Biochemist: Which surface of the target, glutaredoxin, does this nanobody cover?

Structural biologist: A patch of loops and helices bearing exposed aromatic rings and acidic side chains. All structures and binding outcomes here are computed predictions, not measurements.

Biochemist: Each chain is numbered sequentially, without antibody conventions.

The target is: MSDTTPTVTIYSTNWCAFCNTEKQWMDKLGVKYISKNVEEDAGAQKELMEKLGGNFQGVPVTDIGGEIILGFDRMKLQNALKKNDLIPQAV

The starting binder is: QVQLVESGGALVQPGGSLRLSCAASGFTSKHHLDSWYRQAPGKEREWVAAIFSRTGTTSYEDSVKGRFTISRDDARNTVYLQMNSLKPEDTAVYYCARFESGELDYETYWGQGTQVTVSS

This is the structural model for those sequences.
Amino acid sequence: MSDTTPTVTIYSTNWCAFCNTEKQWMDKLGVKYISKNVEEDAGAQKELMEKLGGNFQGVPVTDIGGEIILGFDRMKLQNALKKNDLIPQAV
Amino acid sequence: QVQLVESGGALVQPGGSLRLSCAASGFTSKHHLDSWYRQAPGKEREWVAAIFSRTGTTSYEDSVKGRFTISRDDARNTVYLQMNSLKPEDTAVYYCARFESGELDYETYWGQGTQVTVSS
């Protein structure tokens, strides 16, 4: 059962190249995620600004089980995924 | 030679209204997020409202929602902040900011700020 799996949400815009790169990287890792377009979805935009405390510095922004990672930072993303058992710890 | 110029800051009484303008010039990107921030004396700069250029999608910080409205005039490349039901707590320097995505990097441009004072 995977219904206890932490949510991975990627906040993006249509013109964000690094957002697309991150999604492709996540796909290769087999990580399921929700993609929210903050440029087109007012609810997503507000949600993101609340999570950032108003400190928007661009996209992608990734929420992995409640941990907010700014930008396509592979090391921070990978560590958060491991912490949440979404990818193997040692392999 | 990109430039953001705020105007419209003034001294107003509580309950009053004020409209701030942010005129943008020299920008070539059509994809940007325009925002208003404010900084009260002794406090950190805080976000107030944002609007995406292509979609017009807006969002607001909770303390101003229902009182402030962000909007754009695309023909004049100008962003507005309509502030109603002003409170002393709204006293701050208000800054316009434009976030643009560059090729490999993100750039945020700031205006010089305009003073809003709400005082009885």
């Amino acid at each position: 059962m995977s219904d206890t799996t932490p949510t991975v949400t990627i906040y993006s815009t249509n013109w964000c190249a690094f957002c697309n790169t991150e999604k492709q990287w996540m796909d290769k890792l087999g990580v399921k995620y929700i993609s929210k377009n903050v440029e087109e979805d007012a609810g997503a935009q507000k949600e993101l600004m609340e999570k950032l405390g108003g400190n928007f510095q661009g996209v992608p922004v990734t929420d992995i089980g409640g941990e907010i990672i700014l930008g396509f930072d592979r090391m921070k993303l990978q560590n958060a995924l491991k912490k949440n058992d979404l990818i193997p710890q040692a392999v | 030679q990109v430039q953001l110029v705020e105007s419209g800051g003034a001294l107003v009484q509580p309950g009053g209204s004020l409209r701030l303008s942010c005129a943008a010039s020299g920008f070539t990107s059509k994809h940007h997020l325009d925002s208003w921030y404010r900084q009260a004396p002794g406090k950190e700069r805080e976000w107030v409202a944002a609007i995406f250029s292509r979609t017009g999608t807006t969002s607001y910080e909770d303390s101003v929602k229902g009182r402030f409205t962000i909007s754009r005039d695309d023909a004049r490349n100008t962003v507005y902040l309509q502030m109603n039901s002003l409170k002393p707590e709204d006293t701050a320097v208000y800054y316009c900011a434009r976030f643009e995505s560059g090729e490999l990097d993100y750039e945020t441009y700031w205006g010089q700020g305009t003073q809003v004072t709400v005082s009885s």

What does H31I/L33T do?

Structural biologist: It underperforms the start by a wide margin in silico. In CDR1, H31 rests on the target's W15 and L33 on its F56. The variant cannot be placed reliably, so disruption of those contacts is only an inference, and neither edit can be singled out.

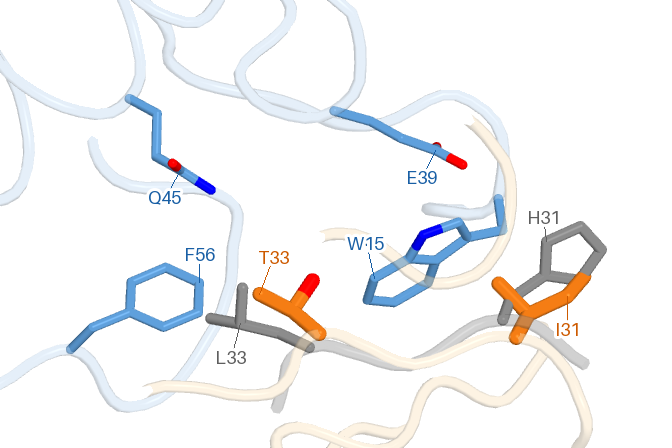
H31I/L33T near target W15 and F56, with old side chains gray, new ones orange and target residues blue. Here and below, any dashes link polar atoms that lie close in one sampled model; only those that persist from model to model count as bonds in the text.

Biochemist: And S59Y, in CDR2?

Structural biologist: Computed binding goes down sharply. The serine hydrogen-bonds to target Q45 and lies against K46. Tyrosine yields no dependable complex, perhaps because its ring cannot fit against that helix.

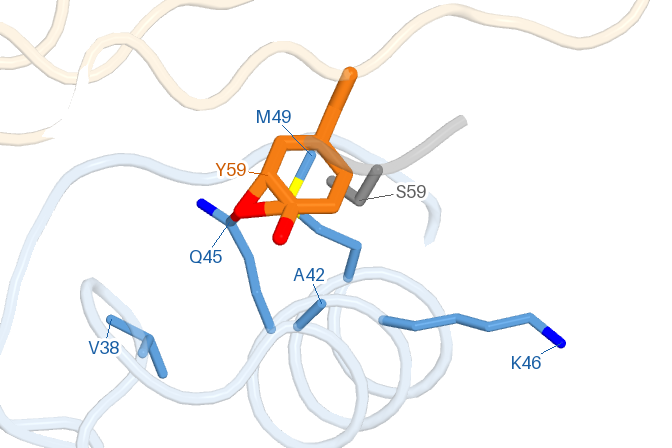
S59Y beside target Q45 and K46.

Biochemist: What about S101Y/Y106V, in CDR3?

Structural biologist: The pair is predicted to be neutral. Position 101 trades target W15 for T13 and E39, hydrogen-bonding to the latter. Position 106 loses its hydrogen bond to the target's V59 backbone and meets Q57 and G58 instead. Gains and losses may cancel.

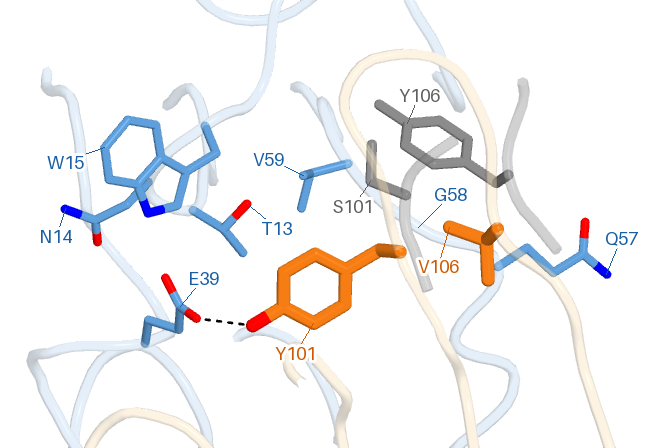
S101Y/Y106V among target T13, W15, E39 and V59.

Biochemist: How does F99M fare?

Structural biologist: It is about level by the score, so the start remains the incumbent. Methionine keeps this CDR3 site against target F56 and Q57 and adds G58, suggesting that a flexible hydrophobe can replace the ring.

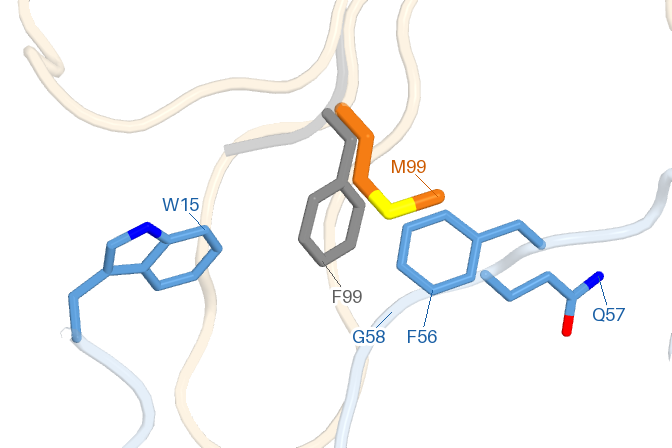
F99M with target F56, Q57 and G58.

Biochemist: And L33V?

Structural biologist: It is predicted to impair binding. No trustworthy arrangement emerges, but the shorter valine may fail to reach target F56 as leucine does.

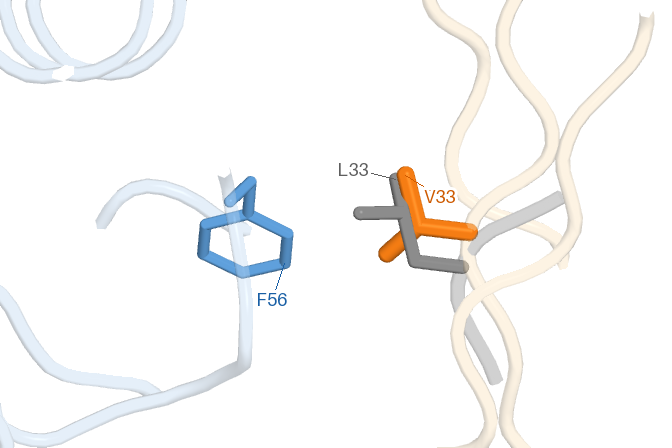
L33V next to target F56.

Biochemist: What happens with A50R?

Structural biologist: It is far inferior by the score. This CDR2 alanine only grazes target Q45, and the variant has no reliable placement. A long, charged side chain may be hard to accommodate there.

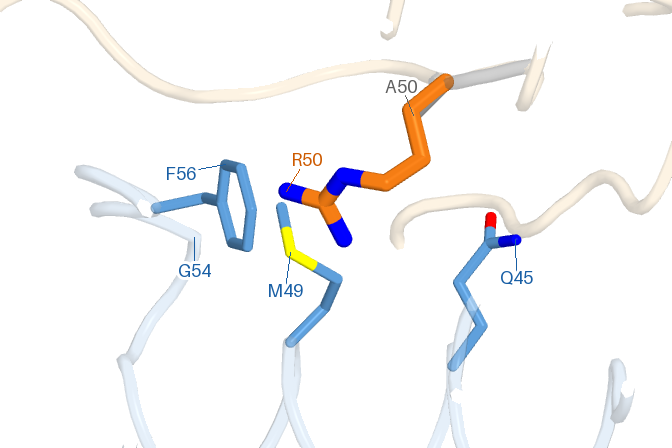
A50R overlaid on the earlier design's pose, near target Q45, M49 and F56.

Biochemist: And T57V/T58A, also in CDR2?

Structural biologist: This variant outperforms the start in silico and becomes the incumbent. T57 touches target A42 and hydrogen-bonds to the E39 backbone. Valine gives up that bond but nestles against target E39, E40 and A42, while its backbone bonds to Q45. Position 58 skims the target either way, so valine seems the likelier contributor, though the edits are not separated.

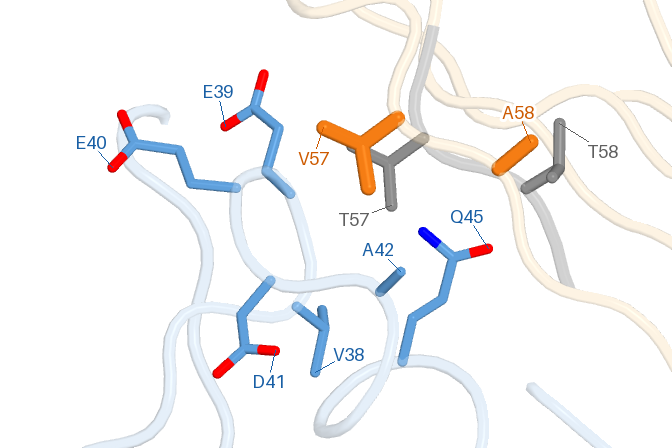
T57V/T58A alongside target E39, E40, A42 and Q45.

Biochemist: What does A50L/F52N do on that background?

Structural biologist: Computed binding goes down. Leucine reaches target Q45 and M49, but where F52 spans target T13, V38, E39 and Q45, asparagine keeps only E39. Binder R54 and V57 also lose contacts. Removing the ring plausibly costs more than leucine adds.

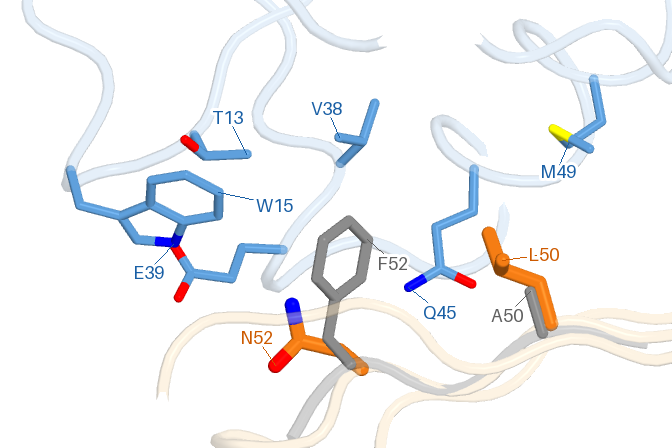
A50L/F52N with target V38, E39, Q45 and M49.

Biochemist: And F52W?

Structural biologist: It is predicted to improve binding and is carried forward. Tryptophan retains phenylalanine's partners, extends to target F56 and hydrogen-bonds to the V38 backbone. A larger ring with an NH donor apparently suits this partly polar site. Elsewhere, binder G102 gains a backbone-to-backbone bond with target V59, while binder V57 and S59 lose their backbone bonds to target Q45.

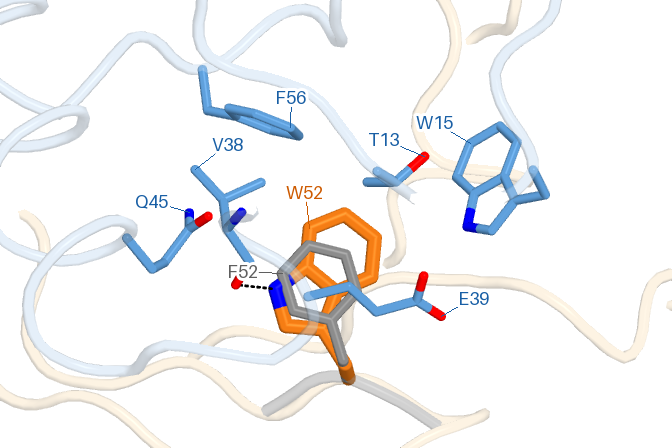
F52W among target V38, E39, Q45 and F56.

Biochemist: What about G102V, in CDR3?

Structural biologist: Computed binding holds about steady, and the incumbent stays. Valine loses glycine's bond to target V59 and makes no lasting contact, but binder Y106 bonds to that backbone instead, possibly compensating.

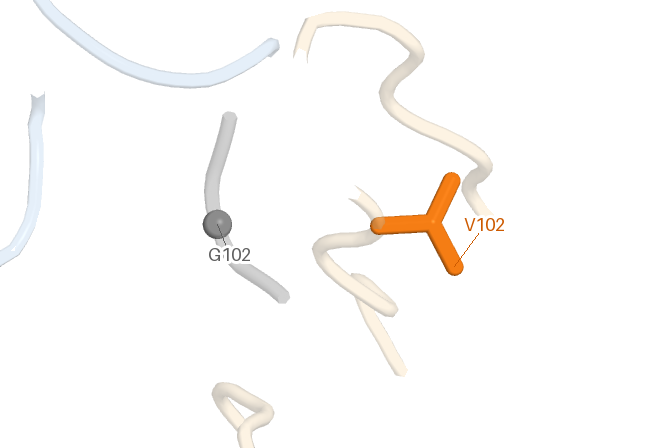
G102V, with the old binder overlaid on the new pose.

Biochemist: How does W52Y/E103W compare?

Structural biologist: It is predicted to be strongly deleterious. Tyrosine keeps only target E39, losing the V38 bond and the broader packing. In CDR3, E103 merely brushes the target and W103 finds no stable partner; binder G102 also loses its bond. I suspect position 52, but either edit could contribute.

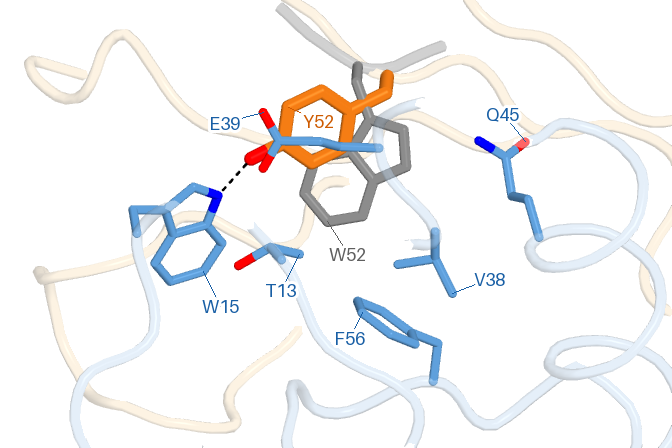
W52Y near target V38, E39, Q45 and F56.

Biochemist: And G102R?

Structural biologist: It roughly ties in silico and is not kept. Arginine forfeits the bond to target V59 without a steady replacement, while binder Y106 settles against target F56 and G58. Glycine's bond again looks dispensable.

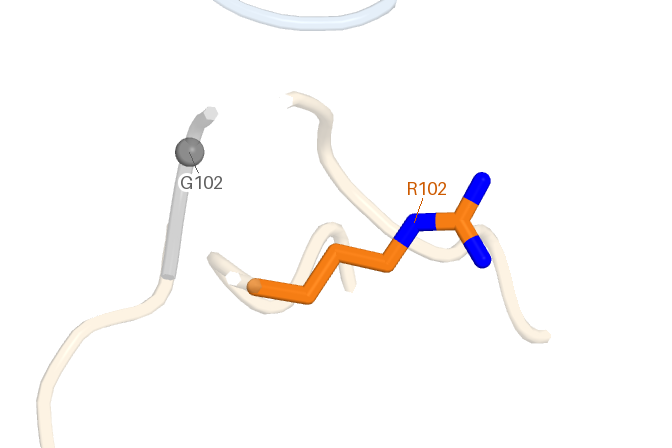
G102R, with the old binder superimposed on the new pose.

Biochemist: What does V57P do?

Structural biologist: It underperforms heavily in silico. Proline keeps target E40 and A42 and gains a backbone bond to Q45, but leaves E39. The binder shifts, and despite some new contacts, its R54 and T55 also let go of target E39. Proline's constrained backbone may distort CDR2.

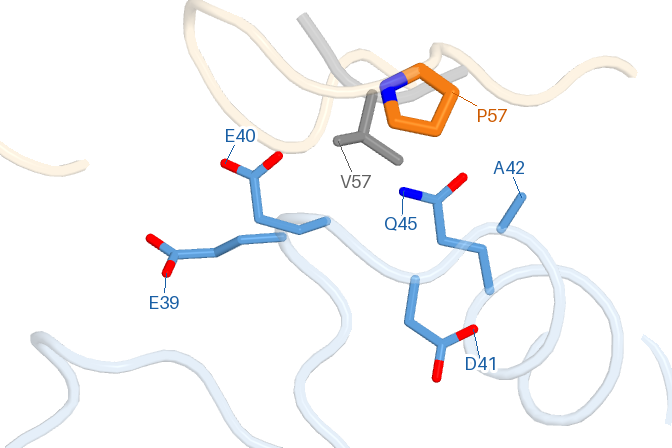
V57P beside target E39, E40, A42 and Q45.

Biochemist: And L104Y, in CDR3?

Structural biologist: It is predicted to be neutral, so leucine stays. Leucine lies across target Q57, G58, V59, L70 and G71, whereas tyrosine scarcely reaches F18. Binder G102 loses its bond too, but S101 and Y106 pick up contacts, which may offset the losses.

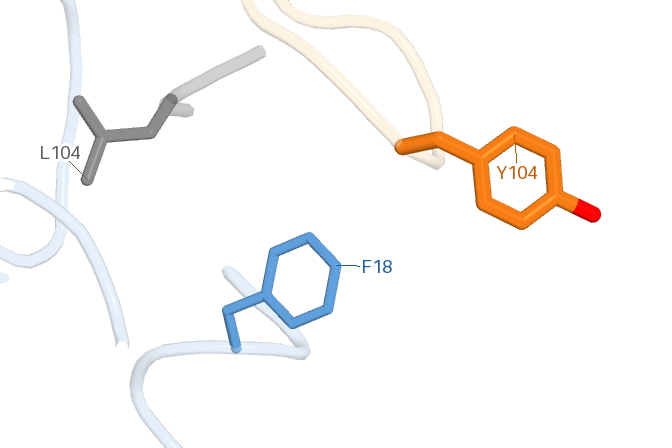
L104Y near target F18, with the old binder overlaid on the new pose.

Biochemist: What about Y106W?

Structural biologist: It is superior by the score and becomes the incumbent. In the preceding incumbent, Y106 has no persistent contact. Tryptophan lies against target W15, F56, Q57, G58 and V59 and hydrogen-bonds to the V59 backbone. Binder S101 gains target W15, while binder W52 loses target T13 and binder G102 its bond. The broad indole probably helps by bridging these target loops.

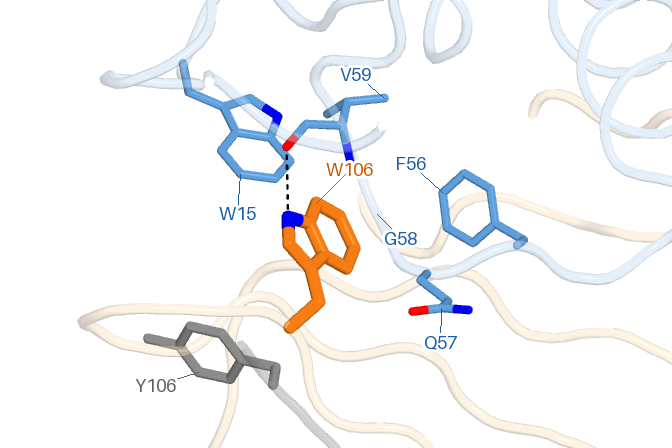
Y106W with target W15, F56, Q57, G58 and V59.

Biochemist: And S101R?

Structural biologist: Computed binding is essentially unchanged, and serine stays. Both residues lean on target W15, so the added length and charge seem to offer little.

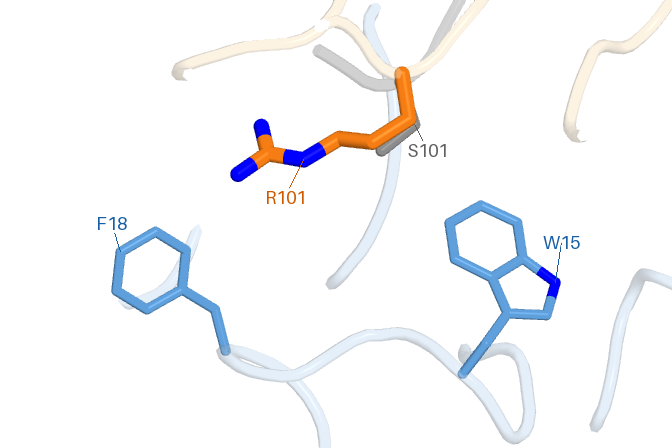
S101R beside target W15 and F18.

Biochemist: Which design is best overall?

Structural biologist: The one carrying F52W/T57V/T58A/Y106W, which far outperforms the start in silico and has a confidently predicted interface.

Its sequence is: QVQLVESGGALVQPGGSLRLSCAASGFTSKHHLDSWYRQAPGKEREWVAAIWSRTGVASYEDSVKGRFTISRDDARNTVYLQMNSLKPEDTAVYYCARFESGELDWETYWGQGTQVTVSS

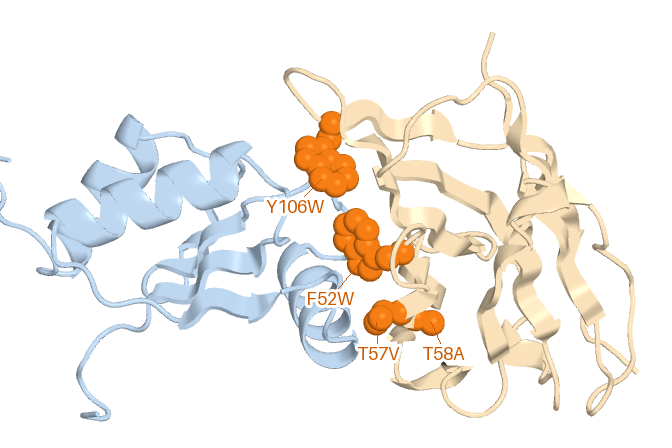
The final complex, with the target pale blue, the binder pale orange and side chains differing from the start as orange spheres.

Biochemist: So what does this target want from a binder?

Structural biologist: The predictions favor tryptophans at binder positions 52 and 106, each combining broad packing with a hydrogen bond to the target backbone, at V38 and V59 respectively. Both join binder L33 and F99 around target F56, while binder H31 and S101 touch target W15.

In CDR2, they favor valine at 57, paired with alanine at 58. Nearby, binder T55 bonds to the target's E39 backbone, and binder R54 forms salt bridges with target E39 and E40. Framework Y37, W47 and D62 also make contact, though none of these supporting residues is varied.

The edits at binder positions 99, 101, 102 and 104 are tolerated without predicted gain. The predictions favor keeping leucine at 33 and small residues at 50 and 59, and avoiding arginine at 50, tyrosine at 59 and proline at 57. Shrinking residue 52 also looks unfavorable, although that evidence comes from paired edits.